# Nanobody replacements against a putative pre-16S rRNA nuclease

Target, a putative pre-16S rRNA nuclease from the Parcubacteria group: MKILAIDYGEKRIGLAVGDSGSKIAFSRGIIQNSAHVYEELKKFCVKESIEKIIVGLPLSLSGEDSEQTKGTRVFAERLHQEIGAPVEFIDERLTSVQAQKLHPEKEHIDDLAAALLLEQYFRS

Starting nanobody, numbered sequentially rather than by an antibody scheme: QVQLQESGGGLVQAGGSLRLSCAVSGITVSSSILYWYRQAPGKQRELVAIISGDIPPEYADSAKGRFTISRDNTKNTVYLQMDNLKPEDTAVYYCNALRGITQYWGQGTQVTVSS

Predicted complex (target, then binder):
């Protein structure tokens, strides 16, 4: 099963792809969160034969939605509507995603964060 | 219809133990991320524990060494074993599940720890 992982942000979206058989995640770059993002992602999903999408969910310590959390939920809902693939959240508070986001030599780490989300999903 | 039903709360003396249960229907605990939160009167709700898949559970600092989250996939139930309870553990405890893109909350169970 081909799986797309997304690290969603207001300005940029990081992408990673992997196969549930091999359980290996590959970074697939960063796209801009523009008005055309859903069309771009739809084309990407067709090109990569994506069958499931996972999205990192940045929950606050209380489990209440921050503004970033709310934006992520709206994005995931519309992504499901536009693409029709199953969409699942994974909790970013579960470990390795945050460790990679502290990587000092990367200017933009969004696609590396997406790859770590996908690796975490494979371990669940 | 998804339902989460907490039970096992009550009044206990300091130093005592309680086991909370969260019976889940409509979704499977094995395919969900499960949480315990708590909220004391007049305070912000706080995370207590997380269990997901086969990875080690995560705990808030206030719970480490005293509380244990676990699950029984055949009973579709999540547990919180609370040992060496303190008055500051007095709160409503909530079970929460994340499945797909949806979070589900229980109604909560009151835990009261007397000195």
């Amino acid at each position: 099963m081909k799986i797309l992982a997304i690290d969603y942000g207001e300005k940029r979206i990081g992408l990673a792809v992997g196969d549930s058989g091999s359980k290996i995640a590959f970074s697939r770059g960063i796209i801009q969160n523009s008005a055309h993002v859903y069309e771009e992602l739809k084309k990407f999903c067709v090109k990569e034969s994506i069958e499931k999408i996972i999205v990192g969910l940045p929950l606050s310590l209380s489990g209440e939605d921050s503004e970033q959390t709310k934006g992520t939920r709206v994005f995931a809902e519309r992504l499901h509507q536009e693409i029709g693939a199953p969409v699942e959240f994974i909790d970013e508070r579960l470990t390795s995603v945050q460790a990679q986001k502290l990587h000092p030599e990367k200017e933009h780490i969004d696609d590396l964060a997406a790859a770590l989300l996908l690796e975490q999903y494979f371990r669940s | 219809q998804v339902q989460l039903q907490e039970s096992g709360g009550g009044l206990v003396q300091a130093g005592g133990s309680l086991r909370l249960s969260c019976a889940v229907s409509g979704i499977t605990v094995s395919s969900s991320i499960l949480y315990w939160y708590r909220q004391a009167p007049g305070k912000q709700r706080e995370l207590v524990a997380i269990i997901s898949g086969d990875i080690p559970p995560e705990y808030a600092d206030s719970a480490k060494g005293r509380f244990t989250i676990s699950r029984d996939n055949t009973k579709n139930t999540v547990y919180l074993q609370m040992d060496n309870l303190k008055p500051e553990d007095t709160a409503v405890y909530y079970c929460n599940a994340l499945r797909g893109i949806t979070q589900y909350w229980g109604q909560g169970t009151q835990v009261t720890v007397s000195s």

Every structure here is computed, and every verdict on binding comes from a prediction rather than a measurement.

## CDR3 and CDR1 along the target's strand

Trial 1 is G100D in CDR3, where the glycine makes a backbone-to-backbone hydrogen bond with target F89. The variant's predicted grip is far looser than before. No reliable pose emerges. A plausible reason is that the new carboxylate is repelled by target E88 next door.

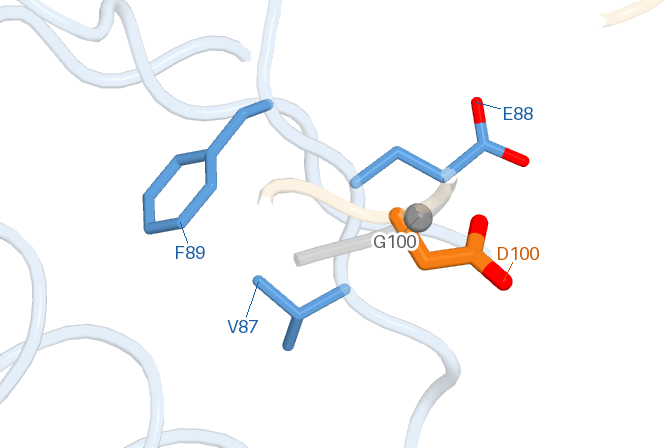
G100D laid onto the earlier pose near target V87, E88 and F89, with the old side chain gray, the new one orange and target residues blue. The close-ups each come from a single predicted structure, whose polar contacts are dashed; the text follows the consensus of the predictions, so the two can differ.

Trial 2 replaces the same glycine with G100M and adds Q103W, at a CDR3 glutamine that hydrogen-bonds to target R73. Scoring the pair suggests poorer binding. The model cannot place the nanobody with confidence, so either bulky side chain could be responsible.

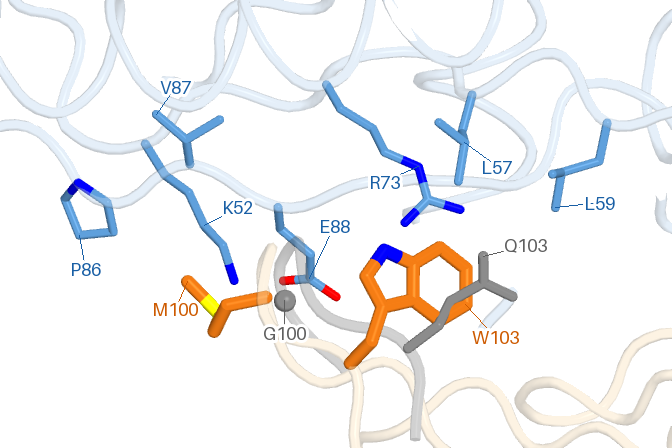
G100M and Q103W, with target residues including R73, V87 and E88.

Trial 3 combines Y35R in CDR1 with L98Q in CDR3. Y35 lies against target D91 and hydrogen-bonds to it, while L98 rests on target F89. The pair is predicted to weaken binding greatly. The pose is again uncertain. Both replacements put more polar groups at close contacts, which may be costly even though arginine could complement D91.

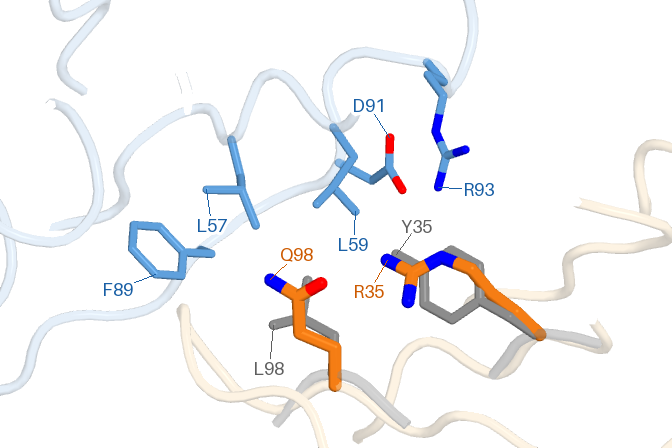
Y35R and L98Q laid onto the earlier pose, near target L57, L59, F89, D91 and R93.

Trial 4 changes that D91 partner alone, with Y35N. The modelled grip is looser than before. The pose shifts, and N35 only grazes target L59. Binder L47 and I50 gain hydrophobic contacts, but framework Y37 loses target S62, G63 and R93. The tyrosine's reach to D91 probably helps set the nanobody's orientation.

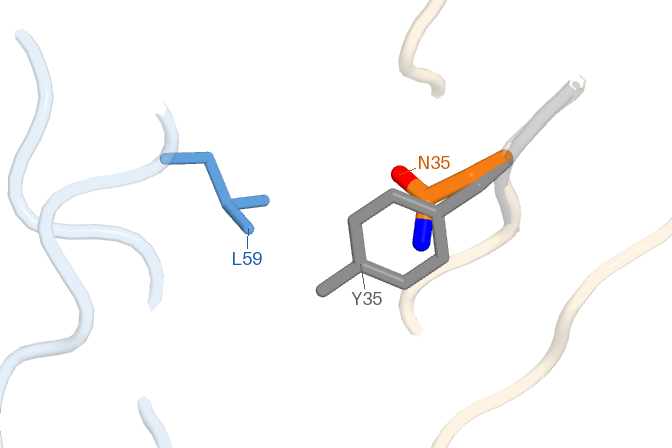
Y35N near target L59, with the old binder laid onto the new pose.

## CDR2 and the target's C-terminal end

Trial 5 pairs I33V in CDR1 with G53Y in CDR2. I33 leans on target L94, and G53 brushes target S124. Scoring suggests much poorer binding. With no dependable pose, a shortened hydrophobic contact cannot be told apart from a crowded loop. The starting sequence remains the parent sequence.

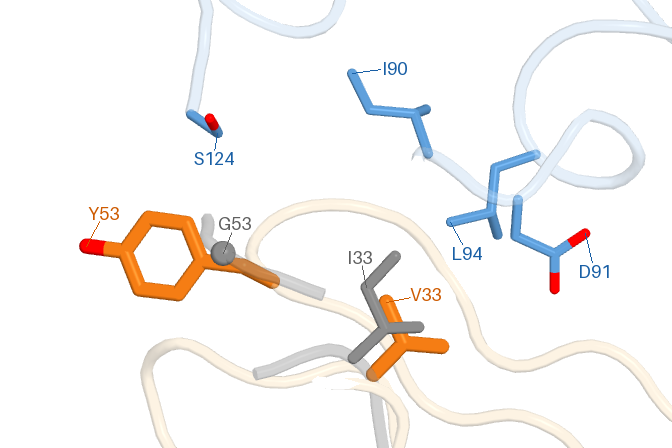
I33V and G53Y, with target I90, D91, L94 and S124.

Trial 6 makes S52Y in CDR2 and T102G in CDR3. S52 only skims target L94 and S124, and T102 has no lasting contact. The pair is predicted to improve binding and enters the parent sequence. Y52 lies against both target residues and hydrogen-bonds to S124, while G102 stays out of contact. Framework W105 gains target G63, though binder I55 leaves target L94 and binder I101 leaves target E88. The ring may fill space that serine leaves empty, but neither replacement is tested alone.

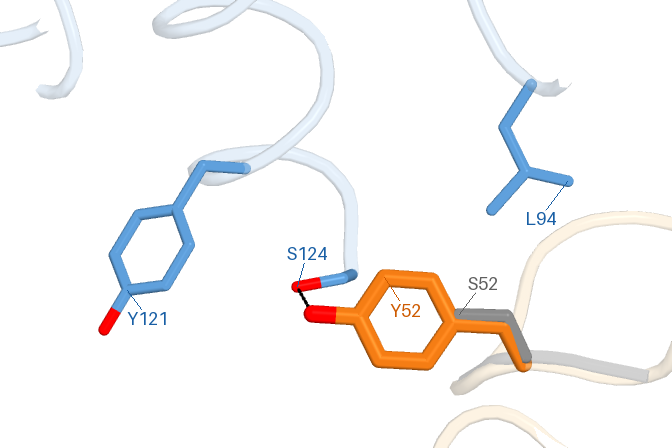
S52Y, with target L94, Y121 and S124.

Trial 7 replaces that tyrosine, with its L94 and S124 contacts, by Y52D, and the R73 partner by Q103T. The predicted grip is about as tight as before, and the parent sequence stands. T103 keeps the hydrogen bond to R73, while D52 barely reaches target Q120 and S124. The contacts do not explain the tie, which cautions against treating Y52 as essential.

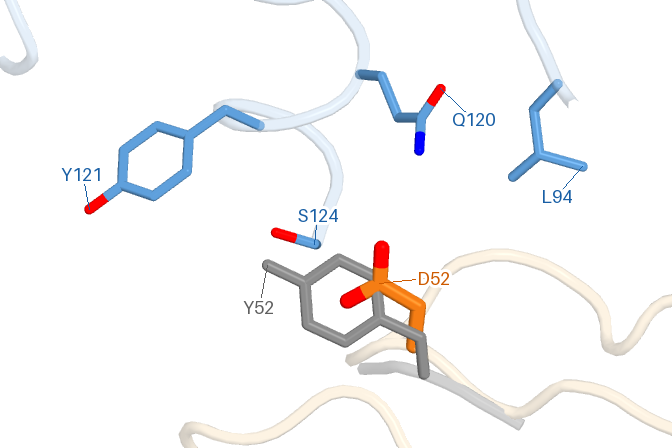
Y52D, with target L94, Q120, Y121 and S124.

Trial 8 makes G53N and I55L in CDR2, where G53 brushes target S124 and I55 now rests on target R123. Scoring suggests poorer binding, so neither is kept. Both positions retain similar contacts, but binder Y52 lets go of S124 and binder L98 loses target L57. A subtle change in loop shape may be spreading to other residues.

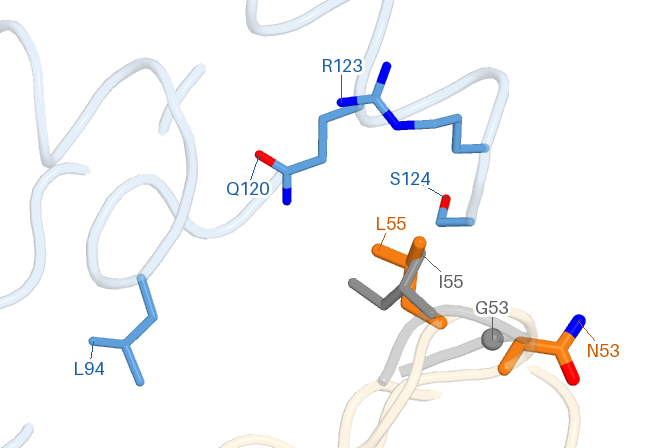
G53N and I55L, with target L94, Q120, R123 and S124.

Trial 9 combines S31T in CDR1 with E58W in CDR2. S31 has no stable contact, and E58 grazes target L94. The pair improves predicted binding and joins the parent sequence. Neither new side chain holds a steady contact, although binder I101 picks up target E77. The effect may be indirect, and the contacts give no clear reason for it.

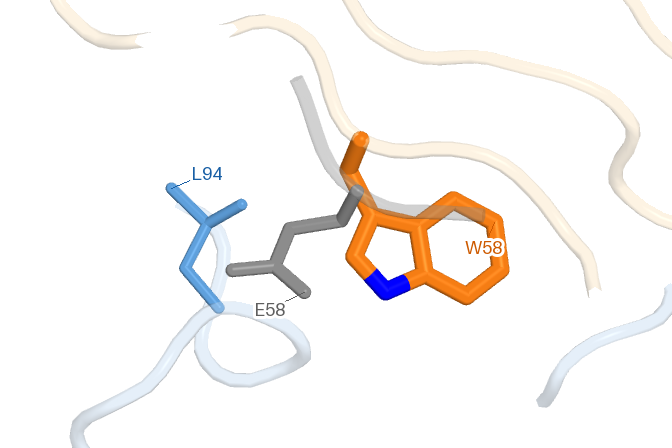
E58W, with target L94.

## CDR3 beside target V87 and F89

Trial 10 is I101L, at a residue touching target E77, V87 and F89. The modelled grip is tighter than before, and L101 passes into the parent sequence. It keeps V87 and F89 and trades E77, on a helix, for E88 on the strand. Leucine branches farther from the backbone than isoleucine, which probably fits this surface better.

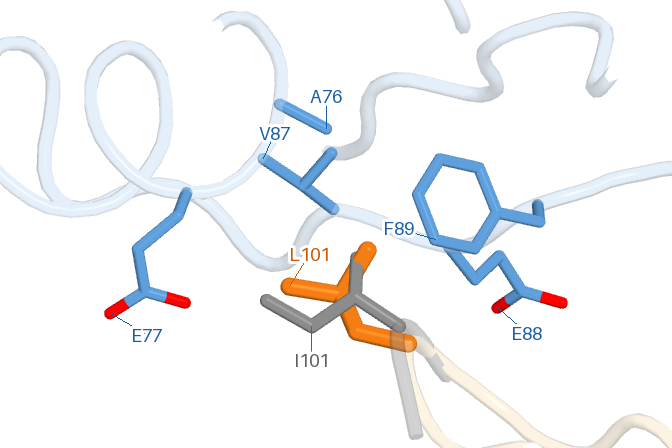
I101L, with target A76, E77, V87, E88 and F89.

Trial 11 is L101A, shortening the side chain that spans target V87, E88 and F89. Scoring suggests poorer binding, and leucine stays. Alanine reaches only F89, and a new contact between binder I55 and target Q120 does not compensate. The site appears to need hydrophobic volume as well as a suitable shape.

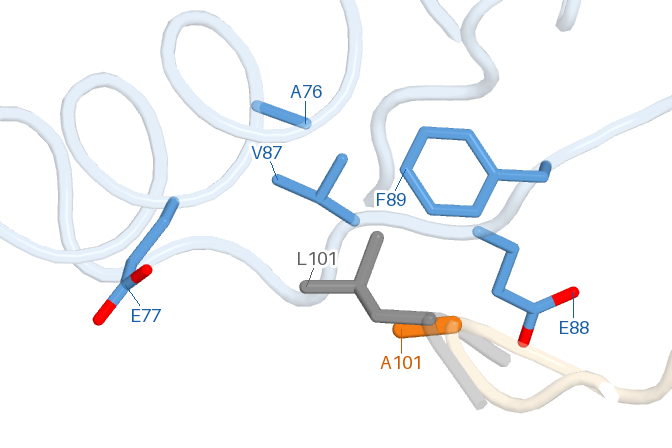
L101A, with target A76, E77, V87, E88 and F89.

## The CDR2 and CDR3 loops on either side of the site

Trial 12 makes G53L and D54N in CDR2. G53 lightly touches target S124, as D54 does target R123 and S124. The pair is predicted to weaken binding and is dropped. L53 settles against S124, N54 has no steady partner, and binder Y52 loses its hydrogen bond to S124. The added bulk may disturb the loop more than its contact repays.

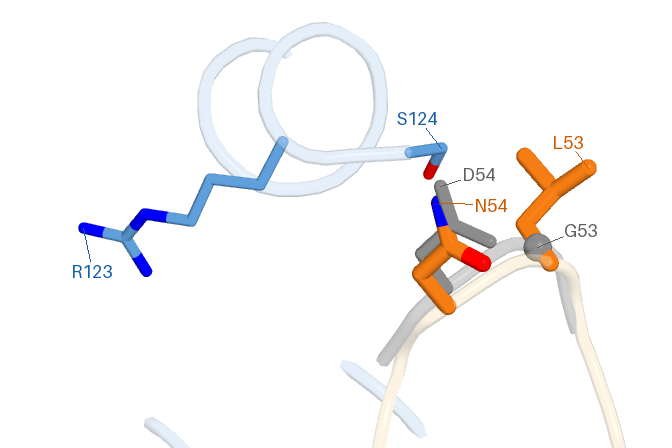
G53L and D54N, with target R123 and S124.

Trial 13 combines Y52L and G100F. Y52 covers target I90, L94 and S124, hydrogen-bonding to the last, and G100 pairs with the backbone of target F89. The predicted grip is looser than before, so the parent sequence is unchanged. L52 loses I90 and the hydrogen bond. F100 keeps the backbone pairing and touches target E88, which also gains a salt bridge from binder R99. Framework L47 adds target L61 and R93. These gains evidently fall short, though the cost cannot be assigned to either replacement.

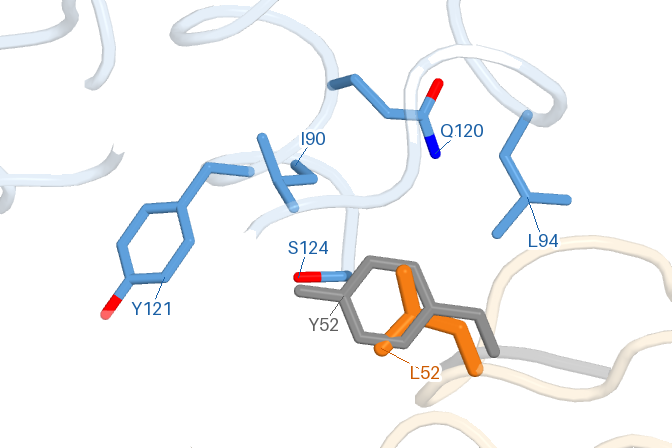
Y52L, with target I90, L94, Q120, Y121 and S124.

Trial 14 is L98I, at a CDR3 leucine seated against target L57 and F89. Scoring suggests poorer binding, and L98 is retained. Isoleucine only skims target L57, L59 and F89. Its branch near the backbone probably keeps it from filling this hydrophobic patch.

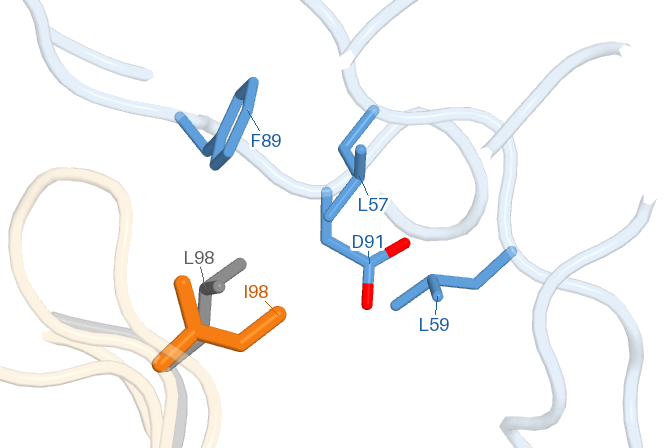
L98I, with target L57, L59, F89 and D91.

Trial 15 tests D54N alone, at the aspartate that brushes target R123 and S124. It has essentially no effect on predicted binding and is not carried forward. N54 still grazes S124, and binder L47 gains target R93. The charge seems dispensable, which points to G53L as the likelier cause of the loss in trial 12.

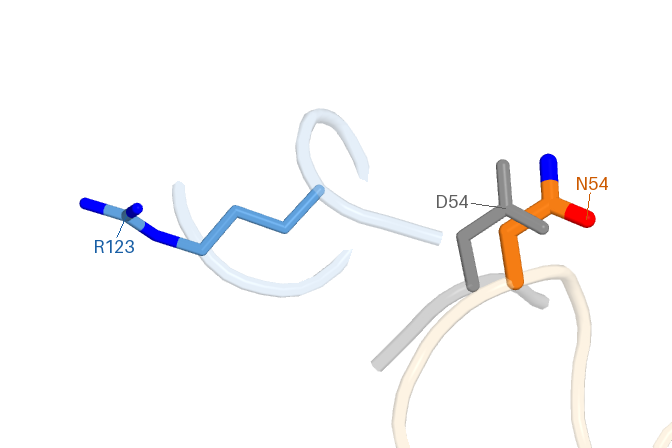
D54N, with target R123.

Trial 16 pairs G53A, at the glycine beside target S124, with L101I, at the leucine on target V87, E88 and F89. The modelled grip is far looser than before. A53 presses on S124, and I101 trades E88 for E77. Binder L47 gains target L61, while binder W105 loses target G63. Reversing trial 10 probably explains part of the drop, and a side chain at position 53 may add to it.

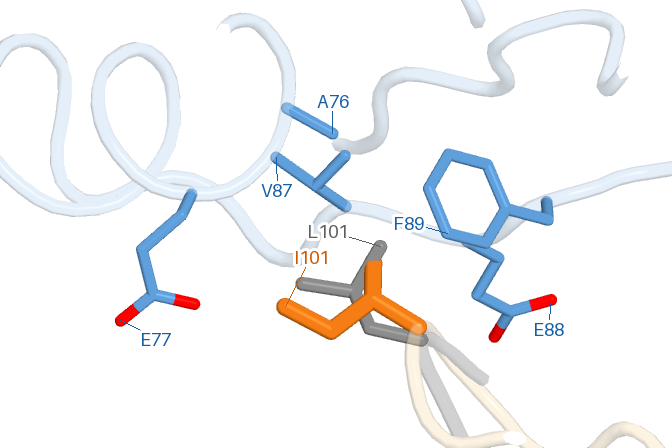
L101I, with target A76, E77, V87, E88 and F89.

## The whole interface

The best design is the parent sequence from trial 10, carrying S31T, S52Y, E58W, I101L and T102G. It is predicted to bind far better than the start, with moderate confidence in the modelled interface.

Final nanobody: QVQLQESGGGLVQAGGSLRLSCAVSGITVSTSILYWYRQAPGKQRELVAIIYGDIPPWYADSAKGRFTISRDNTKNTVYLQMDNLKPEDTAVYYCNALRGLGQYWGQGTQVTVSS

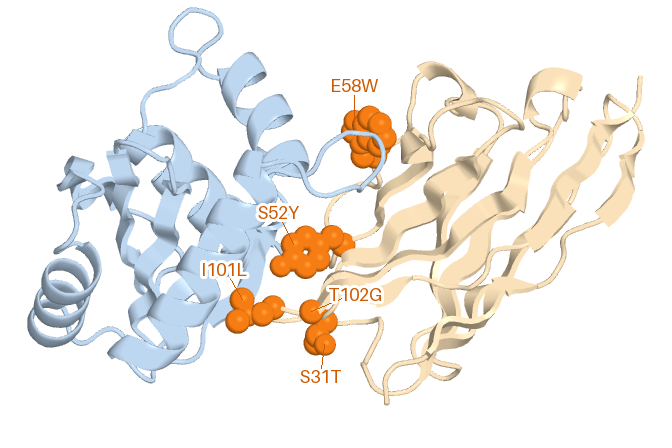
The final complex, with the target pale blue, the binder pale orange and side chains that differ from the start as orange spheres.

The predictions favor a binder that follows the target's V87–D91 strand. Binder G100 pairs with the F89 backbone, flanked by leucines at 98 and 101 that cover target L57, V87 and F89. Binder Y35 supplies a long hydrogen-bonding side chain for target D91. At binder position 103, either glutamine or threonine can reach target R73.

Nearby, binder I33, I50 and Y52 cover target I90 and L94, and binder I55 rests on target R123. Tyrosine suits position 52, though it may not be required. Framework Y37, Q44, R45, L47 and W105 hold the target's L61–G63 loop, with Y37 also bonding to R93, but none is tested by replacement.

The predictions argue against isoleucine at binder 98 or 101, alanine at 101, asparagine at 35 and aspartate at 100. They also favor keeping glycine at 53 and 100, since every variant with a side chain at either position fares worse, although most of those carry a second replacement.